The target is a CBM6 domain-containing protein from Eubacteriales.

Target sequence: MFYSGGTPELFACNKINRKEKDRRILNTKINSIGKTARFYAAGKFYVPGSSGNYSGLAIGETAWNNIVGVQFVGATDYKHYYTFPEGTYLVNINLFANLEASTSNVLGVALKIEVDDKAIANPWFRMIDSYQSIFYPVIISGSKLKVTMYSGKTIEIVNNANLSYIDFMRLN

Starting minibinder: MTLREKIEEAVRQAQAGSDNIDDELTQEAMREAFELDEKLQPLLVDVINNPGDEEFYEKLMDRLDELEQ

Here is the predicted structure of the unmutated complex.
Amino acid sequence: MFYSGGTPELFACNKINRKEKDRRILNTKINSIGKTARFYAAGKFYVPGSSGNYSGLAIGETAWNNIVGVQFVGATDYKHYYTFPEGTYLVNINLFANLEASTSNVLGVALKIEVDDKAIANPWFRMIDSYQSIFYPVIISGSKLKVTMYSGKTIEIVNNANLSYIDFMRLN
Amino acid sequence: MTLREKIEEAVRQAQAGSDNIDDELTQEAMREAFELDEKLQPLLVDVINNPGDEEFYEKLMDRLDELEQ
């Protein structure tokens, strides 16, 4: 009896209560796998044509968020990022670009994907049409995500929850 | 092909017209440029988006020369 201060019934009750807490913790972990969150561009915004510098994307309005702790952190200097519990996520980046507002030819754009301040991907997308979607799925592991774009031209990102969004699905 | 050769061919294709761009080659050049130097990729993007601009081309080639020395 490692429990000298109680009765057998009280000890059994405490074991049941601890087991229920452990079950709730396990169920919470199991139920978080596959949960999703989506942030979208609630207003149109322009990715500036800054010389030599990638610019952050103002995609921070919550469409839904079923992953506790996933949040957008906005910054005035194009340094937007997302923070989330340490884990592995499928991230879908979808951008609907309006190139008709550009005064110059835009044949391609680059994205930079940084996780925990380390670049993990830098895809380039050819731009063919005046209005074009860019879609990039990526699996990340970490706790911070930064998605930036470079084109050397000012590009309008269209505000729409189904066209200009960044979403997360927790994989573990 | 070397990275310089990939960059020169991607630029030549863009200069010949958007219909001549080989997406796979250009994506490869973009990835390798970024892996060599984060500032090199924006310079390549600038040349692709302004294929007749001699100043952008010179900036790209000067940076590439610096990195290869």

The structures and effects on binding described here come from a computational model, so they are plausible estimates and not measurements.

## Trial 1: E38M

E38, on helix 3 of the binder, forms a salt bridge with the target's K112. Swapping it for methionine is predicted to be deleterious, so the starting design remains the baseline.

M38 only grazes K112. Methionine has a similar reach to glutamate but no charge, which suggests that the attraction to the lysine is what makes this position useful.

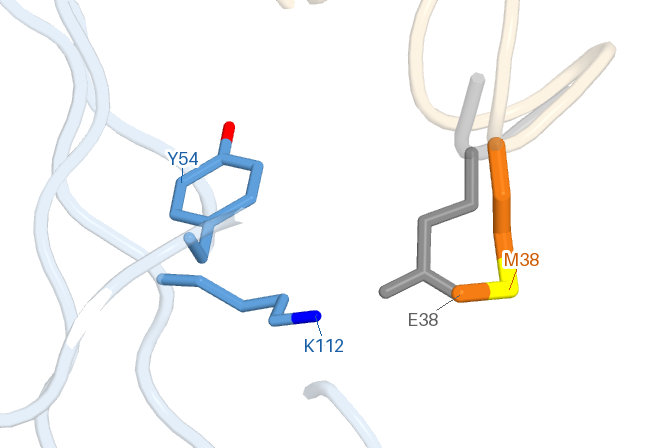
E38M beside target residues Y54 and K112, with the old side chain in gray, the new one in orange and the target's residues in blue. Dashes in these pictures mark polar contacts in a single prediction; a bond that most other predictions lack is treated as absent in the text.

## Trial 2: I48W

Farther along helix 3, the binder's I48 rests against the target's L107. With tryptophan in its place, the design comes out behind in the prediction, and the swap is dropped.

The large ring reaches target residues V106, G108, W124 and R126, but other contacts shift. The binder's D23 stops packing against R126. Its N49 now leans on L107 instead of V106 and loses its hydrogen bond to the L107 backbone. The added bulk probably disturbs more than it contributes.

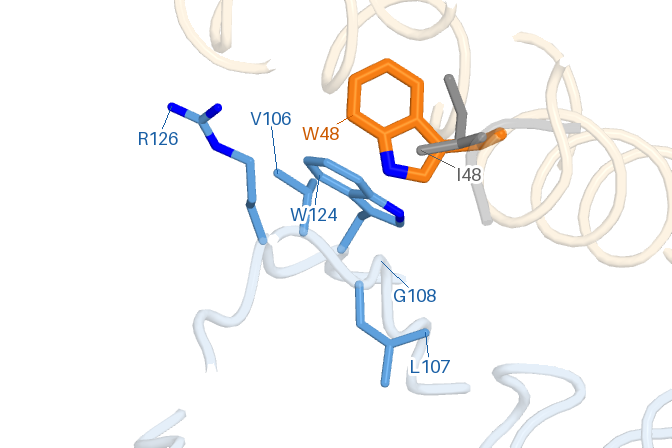
I48W among target residues V106, L107, G108, W124 and R126.

## Trial 3: R31Q

R31, on binder helix 2, makes only marginal contact with the target's N122. Glutamine here is predicted to be neutral, and the baseline keeps its arginine.

Q31 does form a hydrogen bond with N122. A new bond between polar side chains often just replaces bonds to water, which may be why this one brings no clear gain.

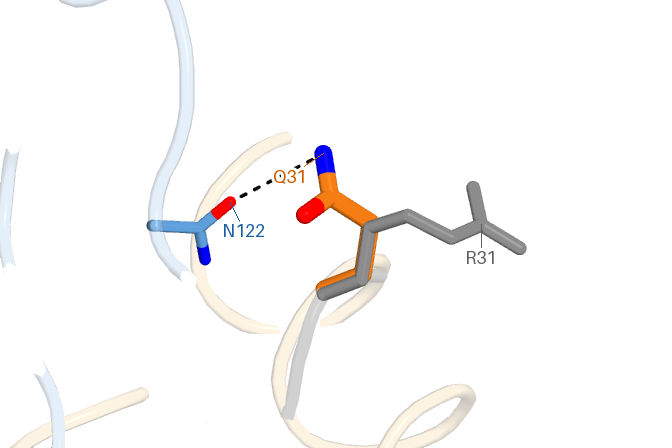
R31Q next to the target's N122.

## Trial 4: T26G

This swap removes the side chain of the binder's T26, which lies on helix 2 against the target's W124. The variant comes out far behind in the prediction, so threonine stays.

G26 hardly reaches W124, and in the preceding binder loop the backbone hydrogen bond to the target's R126 passes from S18 to D19. Two costs are plausible: the tryptophan loses some of its cover, and flexible glycine makes the helix less stable.

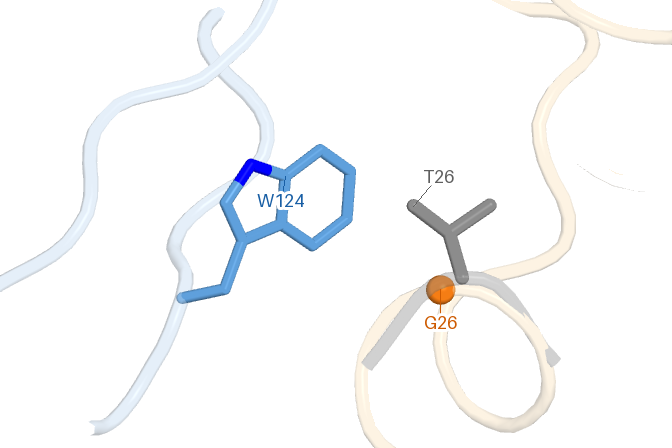
T26G with the target's W124.

## Trial 5: V45S

The binder's V45, on helix 3, sits against target residues Y150 and S151. Serine is predicted to be strongly deleterious here and is not adopted.

S45 keeps the contact with Y150 but loses S151, and the binder's P42 no longer meets the target's Y54. A likely problem is the polar hydroxyl, which is costly to shield from water unless it finds a hydrogen-bond partner.

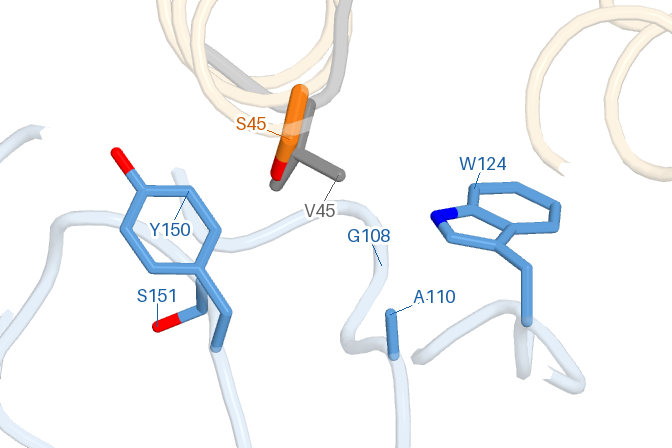
V45S amid target residues G108, A110, W124, Y150 and S151.

## Trial 6: P42N

P42, also on binder helix 3, contacts the target's G52, Y54 and Y150. An asparagine at this position puts the design behind in the prediction, leaving the baseline unchanged.

N42 hydrogen-bonds to the G52 backbone and still touches Y150, but gives up Y54. Nearby, the binder's E38 picks up contact with Y54 and its Q41 gains a hydrogen bond to the target's N122. These gains apparently do not make up for the loss of proline's nonpolar surface against the tyrosines.

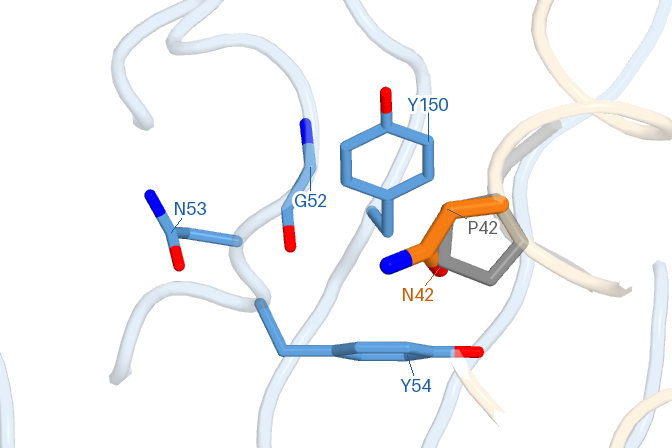
P42N near target residues G52, N53, Y54 and Y150.

## Trial 7: P42M

The same binder proline, lying against the target's G52, Y54 and Y150, now becomes methionine. This design comes out ahead in the prediction, and P42M enters the baseline.

M42 preserves all of those contacts and extends to the target's N53. The binder's E38 also settles against Y54 and K112. A long, flexible, nonpolar side chain probably fits the aromatic patch more fully. Replacing proline may help the helix too, though the asparagine result shows that this alone is not enough.

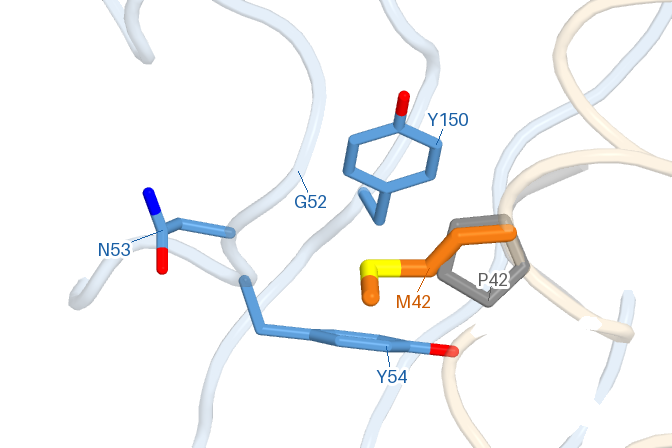
P42M with target residues G52, N53, Y54 and Y150.

## Trial 8: F34L

On binder helix 2, F34 lies across the target's K112, A119 and N122. The swap to leucine is predicted to be highly deleterious, and the baseline retains phenylalanine.

L34 holds on to N122 only, and the binder's E38 loses its packing against K112. Hydrophobic character alone seems insufficient. The broad ring probably spans this patch and helps position the lysine in a way that the shorter, branched leucine cannot.

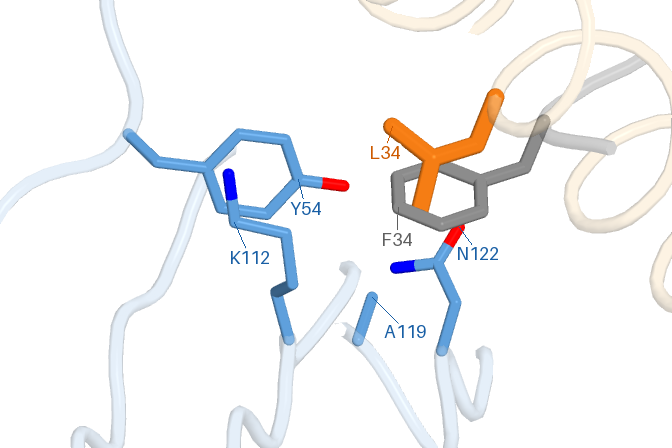
F34L facing target residues Y54, K112, A119 and N122.

## Trial 9: A14G

A14, on binder helix 1, just brushes the target's L107. With glycine there, the design comes out level with the baseline in the prediction, so alanine stays.

G14 has no consistent contact with the target. The lost methyl group presumably contributed little to the interface, unlike the side chain of the binder's T26, where glycine was costly.

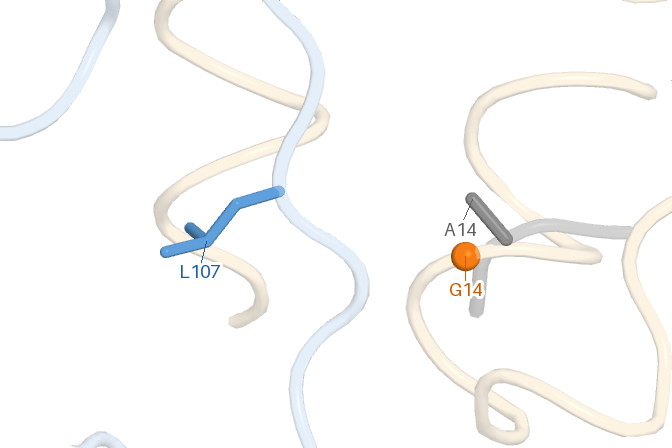
A14G and the target's L107.

## Trial 10: N49D

At the end of binder helix 3, N49 touches the target's V106 and hydrogen-bonds to the backbone of L107, G108 and S151. Aspartate is predicted to be beneficial, and the baseline becomes P42M+N49D.

D49 bonds to the backbone of L107, G108 and G152, and also rests against G152. The binder's D46 gains packing and a hydrogen bond with the target's S50, while its N50 bonds to the G152 backbone. Aspartate is about the size of asparagine, but both of its side-chain oxygens accept hydrogen bonds and share a negative charge. That likely suits a site lined with backbone NH groups.

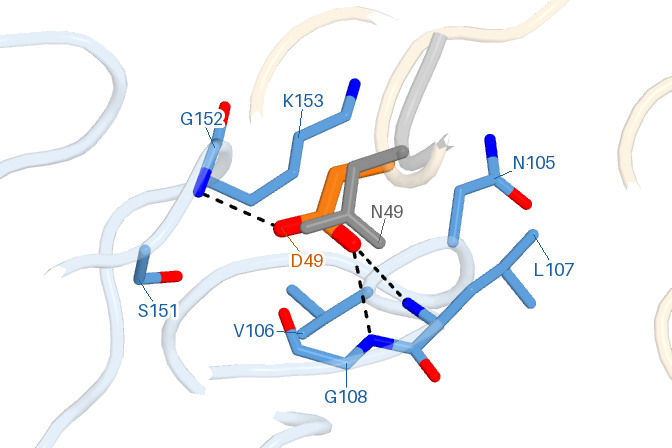
N49D among target residues N105 to G108 and S151 to K153.

## Trial 11: M42D

The binder's M42 covers target residues G52, N53, Y54 and Y150. Changing it to aspartate leaves the design far behind in the prediction, so methionine is kept.

D42 touches only Y150, and the binder's E38 no longer packs against the target's K112. A short, charged side chain probably both underfills the patch and resists leaving water. Taken with P42N, this points to a preference for nonpolar surface at position 42.

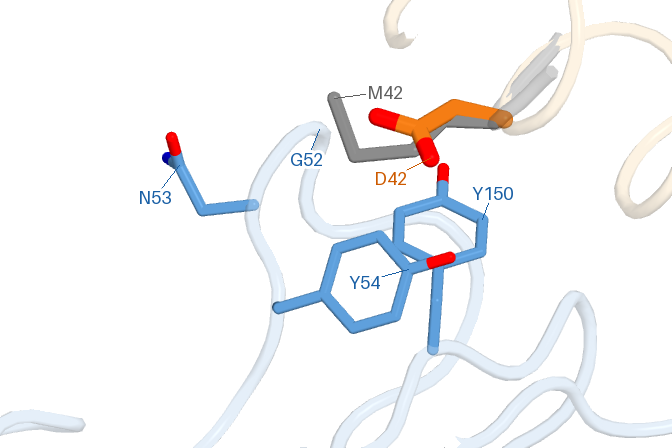
M42D beside target residues G52, N53, Y54 and Y150.

## Trial 12: E38A

In the current baseline, the binder's E38 lies against the target's Y54 and K112 and forms a salt bridge with the lysine. Trimming it to alanine is predicted to be strongly deleterious, and the swap is discarded.

The variant cannot be placed reliably on the target, so its contacts are unknown. Alanine lacks both the charge and the reach of glutamate, and the result is consistent with E38M in suggesting that the salt bridge matters.

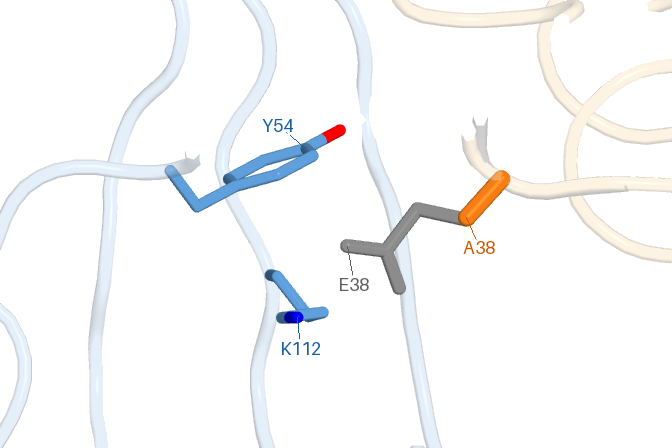
E38A laid onto the baseline's pose, with target residues Y54 and K112.

## Trial 13: I48L

The binder's I48 now has only light contact with the target's L107 and W124. Its isomer leucine is predicted to be neutral, and isoleucine remains.

L48 skims the target's V106. Elsewhere in the binder, S18 gains contact with the target's N105, I21 shifts from L107 to V106, and D49 trades its hydrogen bond to the L107 backbone for packing. Position 48 seems to tolerate a change of shape at the same size better than the bulk of tryptophan.

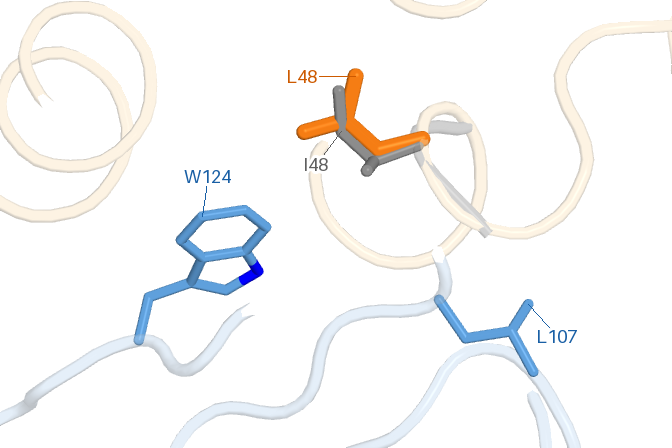
I48L near the target's L107 and W124.

## Trial 14: F34Q

Glutamine replaces the binder's F34, whose ring meets target residues K112, A119 and N122. The variant comes out behind in the prediction and is set aside.

Like leucine, Q34 keeps only the N122 contact, while the binder's S18 gains one with the target's N105. Since a polar and a nonpolar replacement both lose K112 and A119, the size and flat shape of the ring are probably what count.

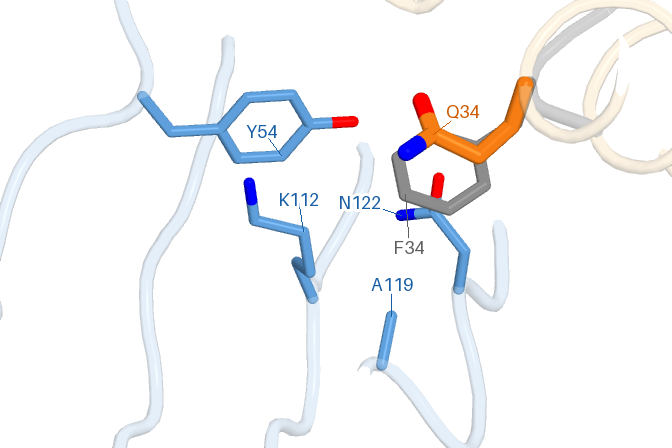
F34Q with target residues Y54, K112, A119 and N122.

## Trial 15: V45A

This swap shortens the binder's V45, which contacts the target's Y150 and S151. The prediction puts it about even with the baseline, which keeps valine.

A45 touches only Y150. The binder's D49 gains a hydrogen bond to S151 and packs against the target's L107 instead of bonding to its backbone, and the binder's I21 moves from L107 to V106. Serine also lost the S151 contact yet fared much worse, so its polarity or weaker preference for helices is a likelier cause than its size. The comparison is imperfect because the two trials use different baselines.

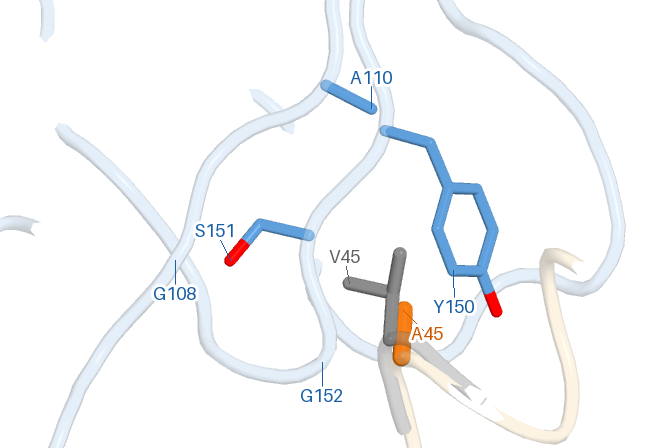
V45A amid target residues G108, A110, Y150, S151 and G152.

## Trial 16: D49H

The binder's D49 hydrogen-bonds to the target backbone at L107, G108 and G152. With histidine instead, the design comes out far behind in the prediction, so aspartate stays.

H49 still engages the target, bonding to the backbone of G108, G152 and K153 and lying against L107, G152 and K153. The contacts alone do not explain so large a drop. Possibly a bulkier, mostly neutral ring is a poor substitute for a compact carboxylate among backbone NH groups.

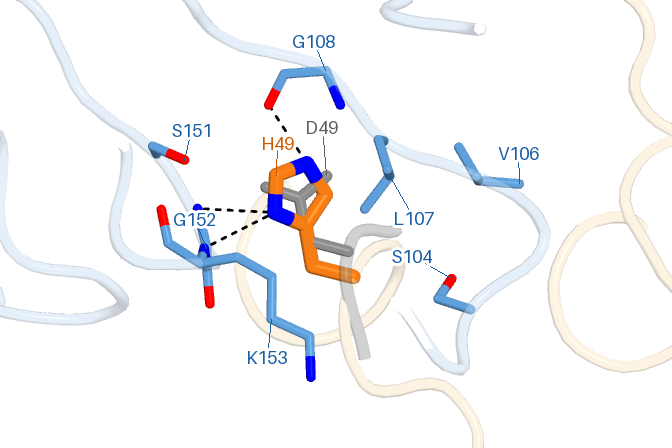
D49H among target residues including L107, G108, G152 and K153.

## Trial 17: F56L

F56, on binder helix 4, rests against the target's S50. Leucine is predicted to be neutral here, and the baseline is unchanged.

L56 makes only glancing contact with S50. The binder's I21 loses the target's L107, and its D49 packs against L107 and G108 while giving up the L107 backbone bond. Unlike the ring at binder position 34, this one appears to contribute little.

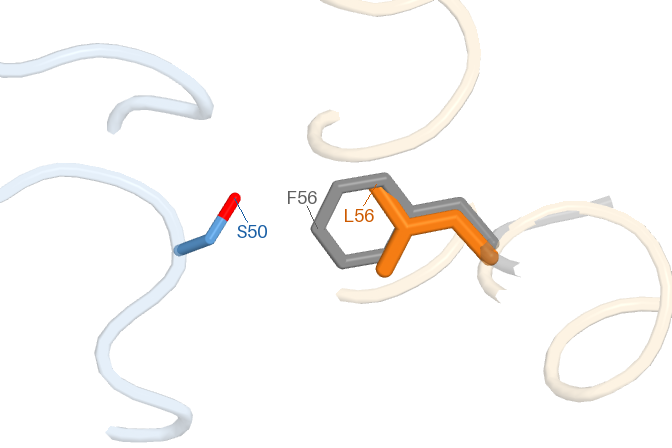
F56L next to the target's S50.

## The resulting design

The best design overall is P42M+N49D, which comes out far ahead of the starting minibinder in the prediction.

Final sequence: MTLREKIEEAVRQAQAGSDNIDDELTQEAMREAFELDEKLQMLLVDVIDNPGDEEFYEKLMDRLDELEQ

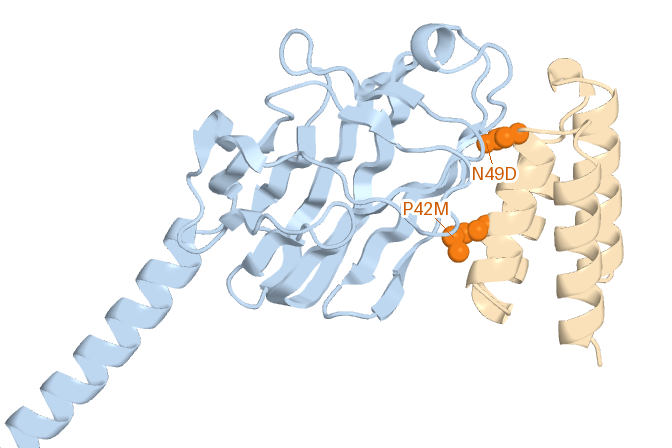
The whole final complex, with the target in pale blue, the binder in pale orange and the side chains changed by P42M+N49D as orange spheres.

The predictions favor an interface carried mainly by binder helices 2 and 3. On helix 3, they favor a long nonpolar side chain such as methionine at 42, against the target's Y54 and Y150, and a compact aspartate at 49, facing the target backbone at L107, G108 and G152. Glutamate is preferred at 38, paired with the target's K112, and a small nonpolar residue at 45. On helix 2, they favor phenylalanine at 34, across the target's K112, A119 and N122, and threonine over glycine at 26, against W124. Other contacts, including the salt bridge from the binder's D23 to the target's R126, persist but are untested.

The swaps the predictions disfavor are short polar or charged residues at binder position 42, serine at 45, bulky rings at 48 or 49, and loss of the charge at 38, the ring at 34 or the side chain at 26. Positions 14, 31 and 56 tolerate the swaps tried, as does 48 when its size is preserved. Across this site, the predictions favor side chains whose size and chemistry match the patch they face, and an added contact is no guarantee of a gain.